Side-chain edits to a nanobody against a Cypionkella PDZ domain-containing protein

This site on a PDZ domain-containing protein from Cypionkella sp. poses a problem of mixed chemistry. Nonpolar patches on a helix and adjoining loops lie among polar groups and charges of both signs, so a binder must cover the former without stranding the latter. All structures here are computed, and every judgement of binding rests on scoring those models rather than on measurement.

Target sequence: MSLTEDQRGVMVMGVTPGSGAARSGLMVGDRIVAVENTQVNRINQLRAIISGAPPDTTVLIELERQGTPFLLALP

Starting nanobody sequence: QVQLQESGGGLVQPGGSLRLSCAASGSISDLYLTGWYRQPPGKQREWVATIFNKGRIMYADSVKGRFAISRDNAKNTVYLQMNDLKPEDTAVYYCNAAREGESSWGQGTQVTVSS

Predicted complex (target, then binder):
């Protein structure tokens, strides 16, 4: 997935078709709020949690889509 | 850099129990996750258990129901309670932790399950 960050945190700019992120329902324009209930404001925080997660497991992502909260499991 | 020190390993008979400890330099509440891995003799390191900062816990299938990960934030220590130990649990056990820009590993503690 392609990400950018600004004053409001981390935004999804692209999702690779056929990826685990795409199948989990992640969309361009989603704002990542937390990973495993840890609030994230920088891309490197998000990447640290995902890369540190054990193999073959899912990571819980809290996001906001047009003001509406969603919870996704990212493989 | 967070420093991690494992302890509590040893020799135990099949069916026995051990509790491993992983003491961290600094607050474990600042870590995104902590976990346990093990390396059996002649094999690659394999994942055992993880606890995320906000409390979600996961286990490898081979230890589920027998092992329990926990933490004590006041002591900056993560524990692995190992019950009903089997010879295949013999390994060097490592704790690890992650935070922004950093992944840390302890030096390991030997667990040997033998008659």
């Amino acid at each position: 997935m392609s990400l950018t960050e600004d004053q409001r945190g981390v935004m999804v700019m692209g999702v690779t078709p056929g990826s685990g992120a795409a199948r989990s329902g992640l969309m361009v324009g989603d704002r990542i709020v937390a990973v495993e209930n840890t609030q994230v404001n920088r891309i490197n925080q998000l990447r640290a949690i995902i890369s540190g997660a054990p193999p073959d497991t899912t990571v819980l992502i809290e996001l906001e889509r047009q003001g509406t909260p969603f919870l996704l499991a990212l493989p | 850099q967070v420093q991690l020190q494992e302890s509590g390993g040893g020799l135990v008979q099949p069916g026995g129990s051990l509790r491993l400890s992983c003491a961290a330099s600094g607050s474990i509440s600042d870590l995104y996750l902590t976990g346990w891995y093990r390396q059996p003799p002649g094999k690659q390191r394999e994942w055992v258990a993880t606890i995320f900062n906000k409390g979600r816990i996961m286990y490898a299938d081979s230890v589920k129901g027998r092992f329990a990960i926990s933490r004590d934030n006041a002591k900056n220590t993560v524990y692995l309670q190992m019950n009903d130990l089997k010879p295949e649990d013999t390994a060097v056990y490592y704790c690890n932790a992650a935070r922004e820009g950093e992944s840390s590993w302890g030096q390991g503690t030997q667990v040997t399950v033998s008659s």

Residues are numbered sequentially along each chain, without an antibody numbering scheme. All edits are to the binder. Each variant is made from and compared with the reference, the best design so far.

(1) N53K, in CDR2, ranks better than the starting design and becomes the reference. Asparagine and lysine alike only graze target T38. The edit adds length and a positive charge at the rim of the interface, but the contacts do not explain the gain.

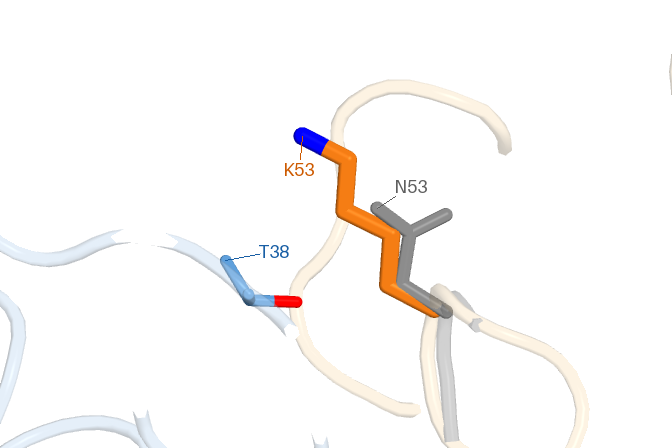
N53K beside target T38, with the old side chain gray, the new one orange and target residues blue. The close-ups each come from a single predicted structure, whose polar contacts are dashed; the description keeps to bonds found in a majority of the models.

(2) K54G in CDR2 and A98V in CDR3 are together predicted to be helpful, and both are carried forward. Binder K54 rests against target N37 and T38, whereas glycine only brushes these and E36. Binder A98 scarcely reaches target A48 and G52, but valine packs against both. Branched nonpolar bulk plausibly suits this low stretch of helix, although neither edit is tested alone.

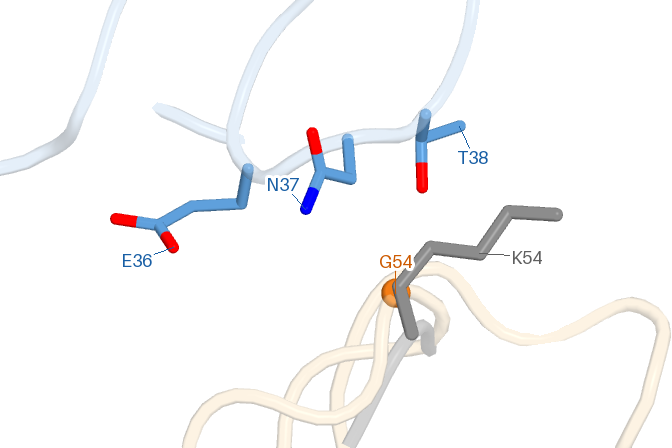
K54G near target E36, N37 and T38.

(3) D30S in CDR1 with F52Y in CDR2 is predicted to be harmless, with no gain, so the reference stands. Binder position 30 makes no lasting contact as either residue, and tyrosine meets target E36 and I49 just as phenylalanine does. Nearby, binder W47 gains target P55 while binder M58 loses target P54.

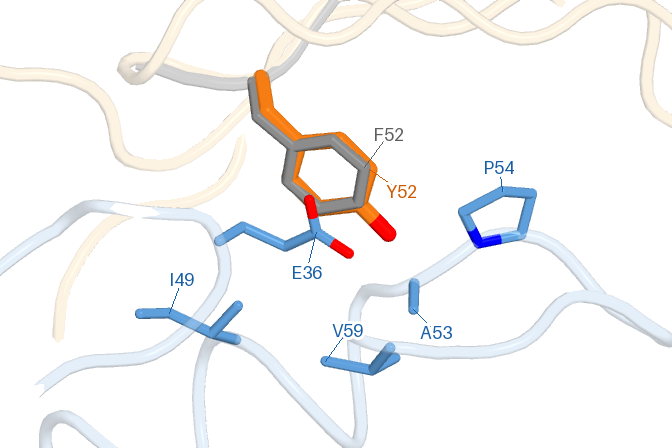
F52Y among target E36, I49, A53, P54 and V59.

(4) The CDR2 pair T50V and R56K ranks worse. Valine keeps threonine's contact with target P54. Lysine preserves the salt bridge to target E36, but lacks arginine's packing on target L60 and its hydrogen bond to the target T58 backbone. Binder L33 and V98 also lose target G52. Arginine's broad guanidinium group may serve more partners than an amine can, though T50V could share the blame.

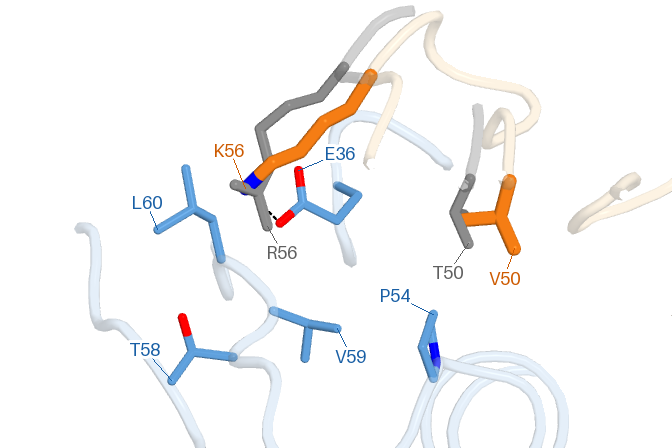
R56K and T50V with target E36, P54, T58, V59 and L60.

(5) Combining T50S and G54E in CDR2 ranks far worse, and no reliable binding pose emerges. Serine removes a methyl group from a binder residue that lies against target P54. Glutamate brings an acid close to target E36, so repulsion is possible, but the two effects cannot be separated.

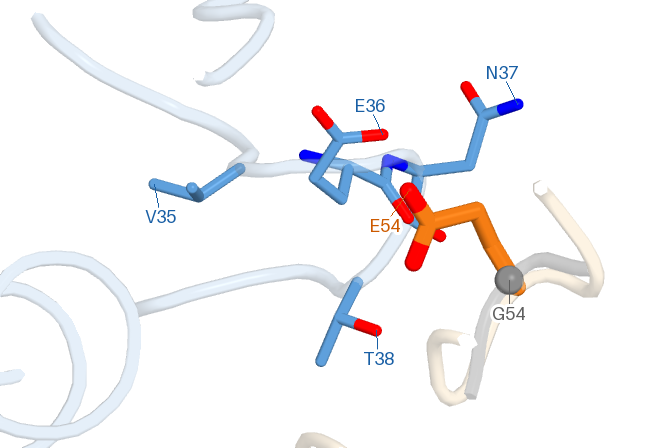
G54E, laid onto the reference pose, near target V35, E36, N37 and T38.

(6) F52L with G54E is predicted to be very harmful, leaving the binder's placement uncertain. Leucine is still nonpolar but lacks the flat ring that covers target E36 and I49. The added acid near target E36 is an equally plausible cause.

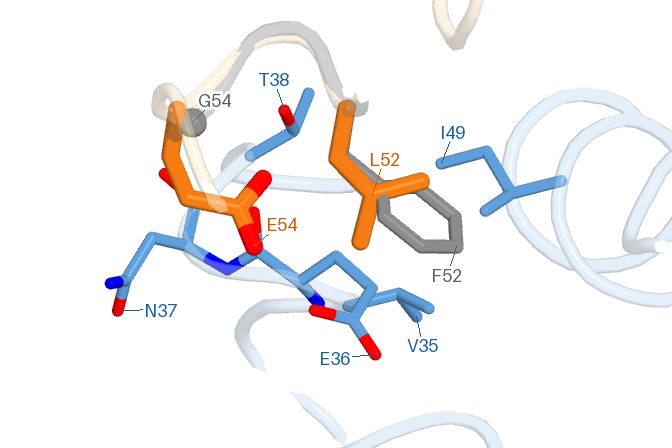
F52L and G54E, laid onto the reference pose, with target V35, E36, N37, T38 and I49.

(7) Y32S in CDR1, paired with R56K, ranks far worse and yields no dependable model of the complex. In the reference, binder Y32 spans target T38, Q45, A48 and I49, an area much too large for serine. The drop exceeds that of variant 4, which also carries R56K, suggesting that the missing ring matters.

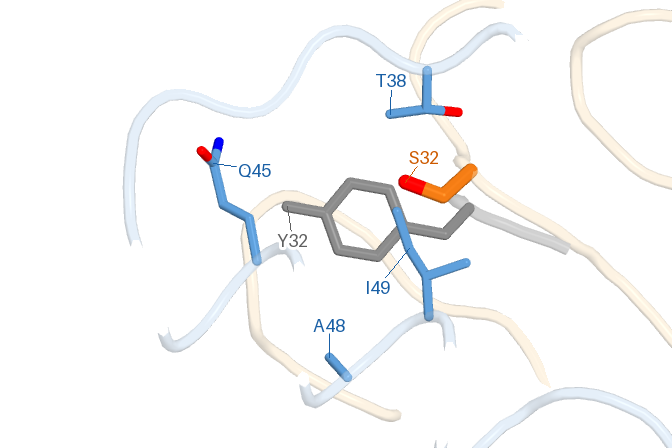
Y32S with target T38, Q45, A48 and I49.

(8) On its own, F52Y ranks level with the reference and is not kept. The ring still lies on target E36 and I49, so the hydroxyl appears tolerated but unrewarded. Binder W47 gains target P55, while binder L33 and M58 lose target G52 and P54, respectively. The matching outcome of variant 3 implies that D30S does little.

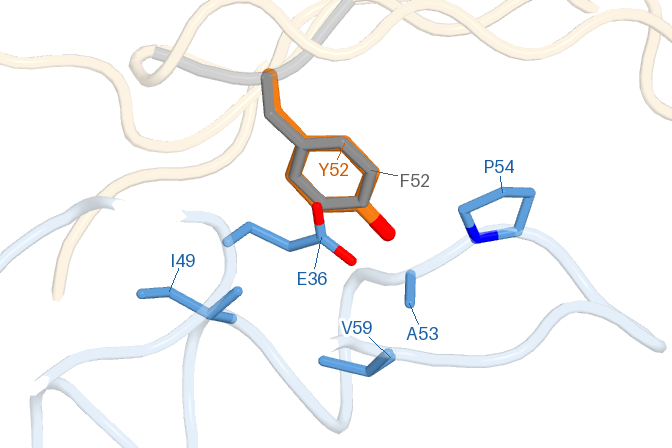
F52Y, as a single edit, with target E36, I49, A53, P54 and V59.

(9) R56E is predicted to be strongly harmful. The model no longer settles on a pose. Reversing the charge replaces the salt-bridge partner of target E36 with a second acid, which probably repels it and cannot donate a hydrogen bond to the target T58 backbone.

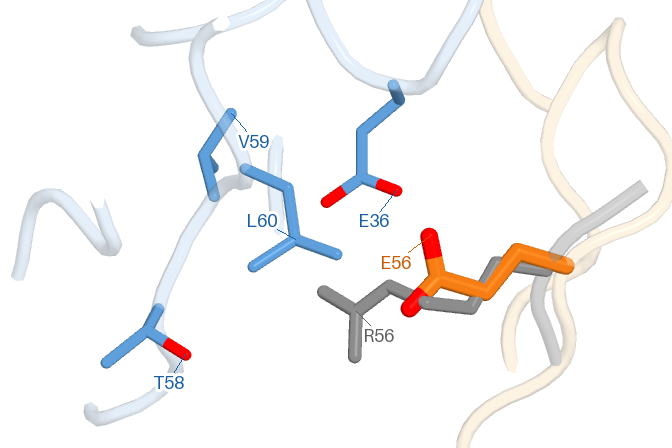
R56E, laid onto the reference pose, with target E36, T58, V59 and L60.

(10) R56Q also ranks far worse, again without a trustworthy pose. Glutamine is neutral and can donate hydrogen bonds, so repulsion cannot be the whole story at this position. Arginine's charge and its reach toward target E36, T58 and L60 both seem to count.

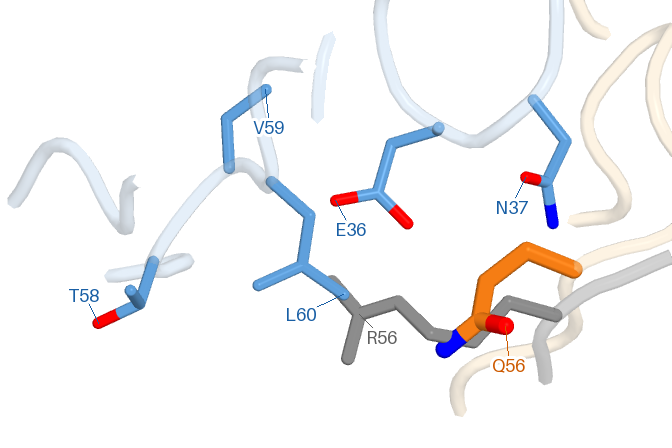
R56Q with target E36, N37, T58, V59 and L60.

(11) A much worse ranking follows from Y32S with G54D, and the complex cannot be modelled with confidence. Serine gives up the ring that covers the target helix, while aspartate places a negative charge near target E36. Every variant so far with an acid at binder position 54 fares badly, but each carries a second edit.

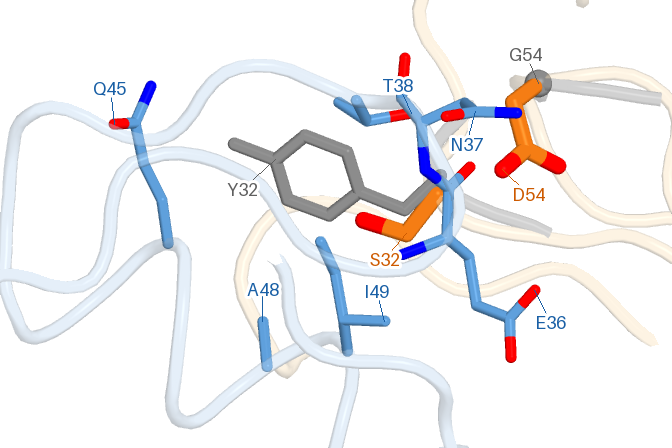
Y32S and G54D, laid onto the reference pose, with target E36, N37, T38, Q45, A48 and I49.

(12) M58Q, in CDR2, is predicted to be harmful. Methionine packs against target P54 and T57. Glutamine keeps T57 and hydrogen-bonds to the target T58 backbone, but leaves the proline. Binder L33 gains target A53 and binder R56 gains a hydrogen bond to target T58, yet binder F52 loses target I49 and binder V98 loses target A48. The new polar bonds apparently do not repay the lost nonpolar packing.

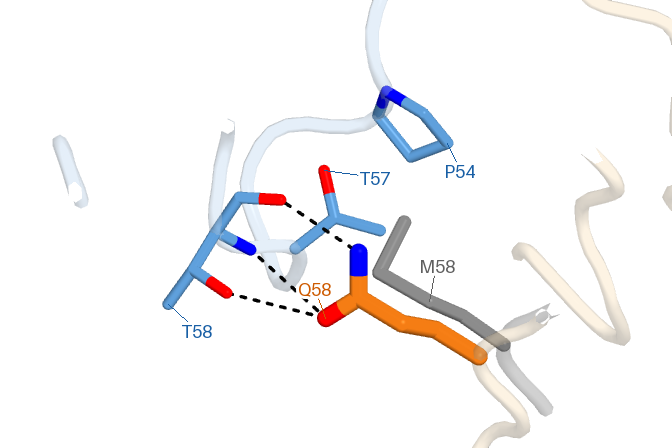
M58Q with target P54, T57 and T58.

(13) F52W ranks worse. The larger ring keeps target E36 and I49 and adds target A53 and V59, and binder W47 gains target P55. Binder L33 loses target G52, but it does so in variant 8 without penalty. Tryptophan may be too bulky here, though the contacts give no clear explanation.

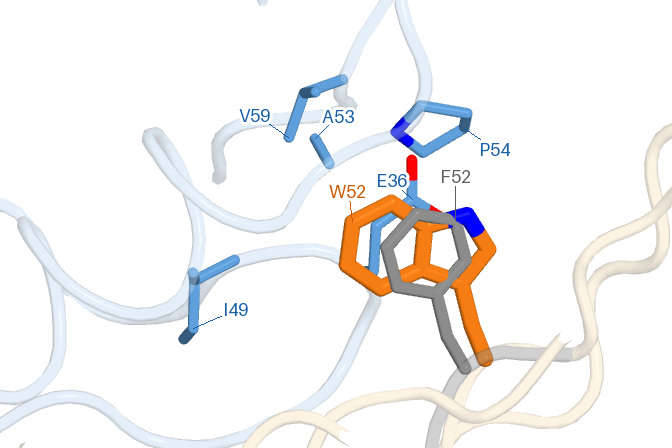
F52W among target E36, I49, A53, P54 and V59.

(14) For Y32Q the prediction is severe harm, with no convincing pose. Glutamine is polar and fairly long, but has no broad face to lay across target T38, Q45, A48 and I49. As a single edit, it shows how much the modelled interface depends on this tyrosine.

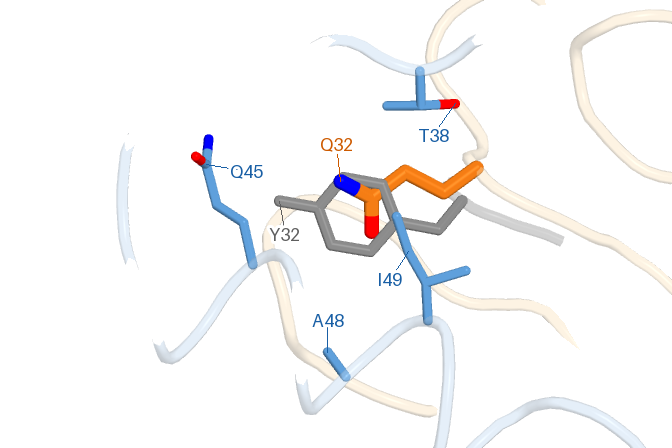
Y32Q with target T38, Q45, A48 and I49.

(15) Y32V ranks far worse too. A pose survives, but valine touches only target I49, leaving T38, Q45 and A48 out of reach. Nonpolar character alone seems insufficient: serine, glutamine and valine all lack the ring's breadth.

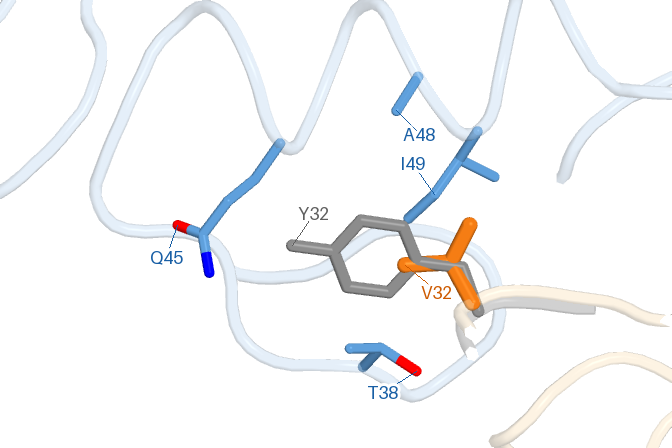
Y32V with target T38, Q45, A48 and I49.

(16) R56H is predicted to be harmful, though less so than R56E or R56Q. Histidine packs on target E36 and hydrogen-bonds to it, and binder W47 gains target P55. The salt bridge and the links to target L60 and the T58 backbone are gone, suggesting that engaging E36 does only part of arginine's job.

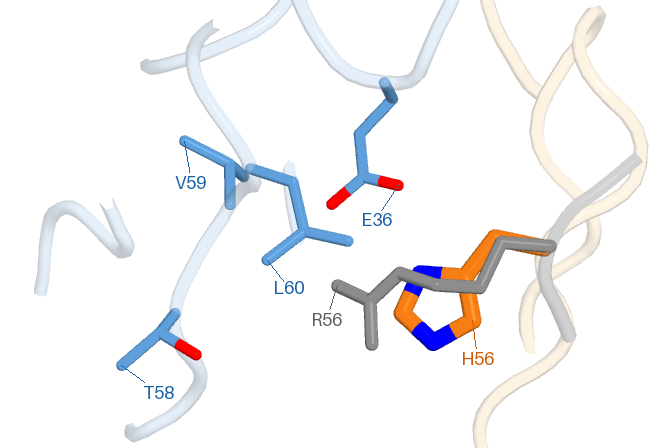
R56H with target E36, T58, V59 and L60.

(17) Together, L33I in CDR1 and F52V rank far worse, and no pose is well supported. In the reference, binder L33 covers target I49 and G52, while binder F52 covers target E36 and I49. Both replacements branch close to the backbone, and valine is much smaller than phenylalanine. Packing around target I49 may suffer from either edit or both.

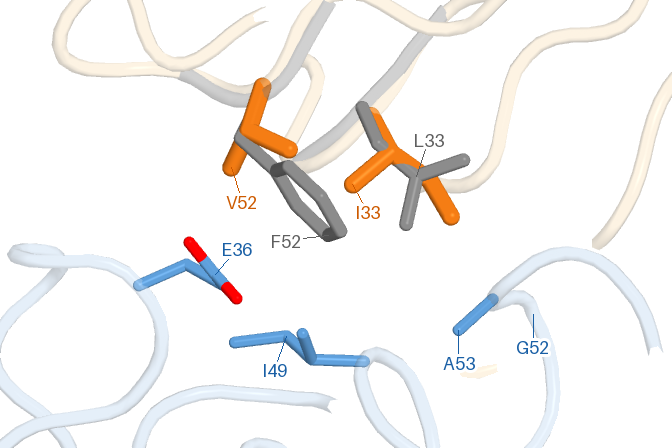
L33I and F52V, laid onto the reference pose, with target E36, I49, G52 and A53.

(18) K53L is predicted to be harmless but no improvement, and the reference is retained. Leucine, like lysine, makes only glancing contact with target T38. Positive charge therefore seems unnecessary here and is unlikely to explain the gain in variant 1.

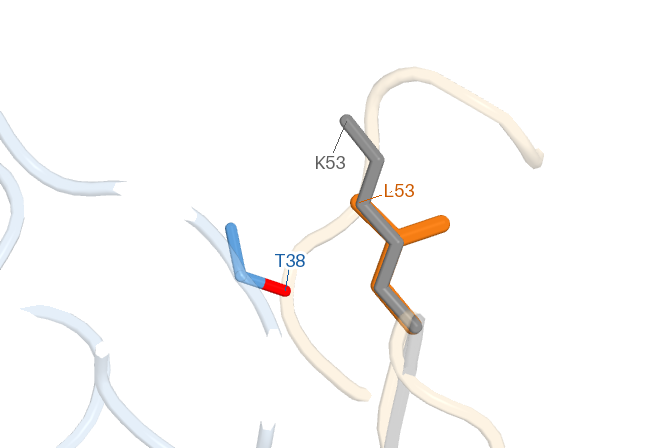
K53L beside target T38.

The best design overall is variant 2, carrying N53K, K54G and A98V. It ranks far better than the start, and its interface is predicted with confidence.

Final sequence: QVQLQESGGGLVQPGGSLRLSCAASGSISDLYLTGWYRQPPGKQREWVATIFKGGRIMYADSVKGRFAISRDNAKNTVYLQMNDLKPEDTAVYYCNAVREGESSWGQGTQVTVSS

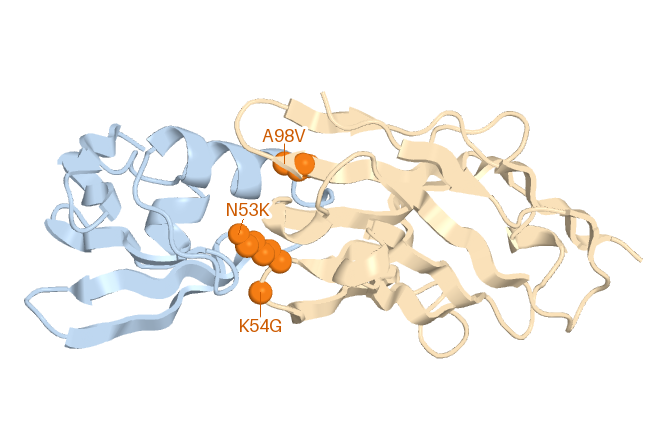
The final complex, with the target pale blue, the binder pale orange and side chains that differ from the start as orange spheres.

Against this target, the predictions favor a broad aromatic residue at binder position 32, covering the helix, and arginine at binder position 56, engaging target E36, L60 and the T58 backbone. Binder position 52 suits phenylalanine or tyrosine over target E36 and I49, and position 58 suits methionine against target P54. Binder L33 and V98 add nonpolar cover on the helix, W47 and T50 meet target P54, and E100 forms a salt bridge with target R42, although none of these is tested alone. Binder positions 30 and 53 look more permissive, and glycine serves at 54.

The predictions disfavor shrinking binder Y32, replacing R56, enlarging F52 to tryptophan and making M58 polar. On evidence from paired edits only, they also argue against acids at binder position 54 and aliphatic residues at 52.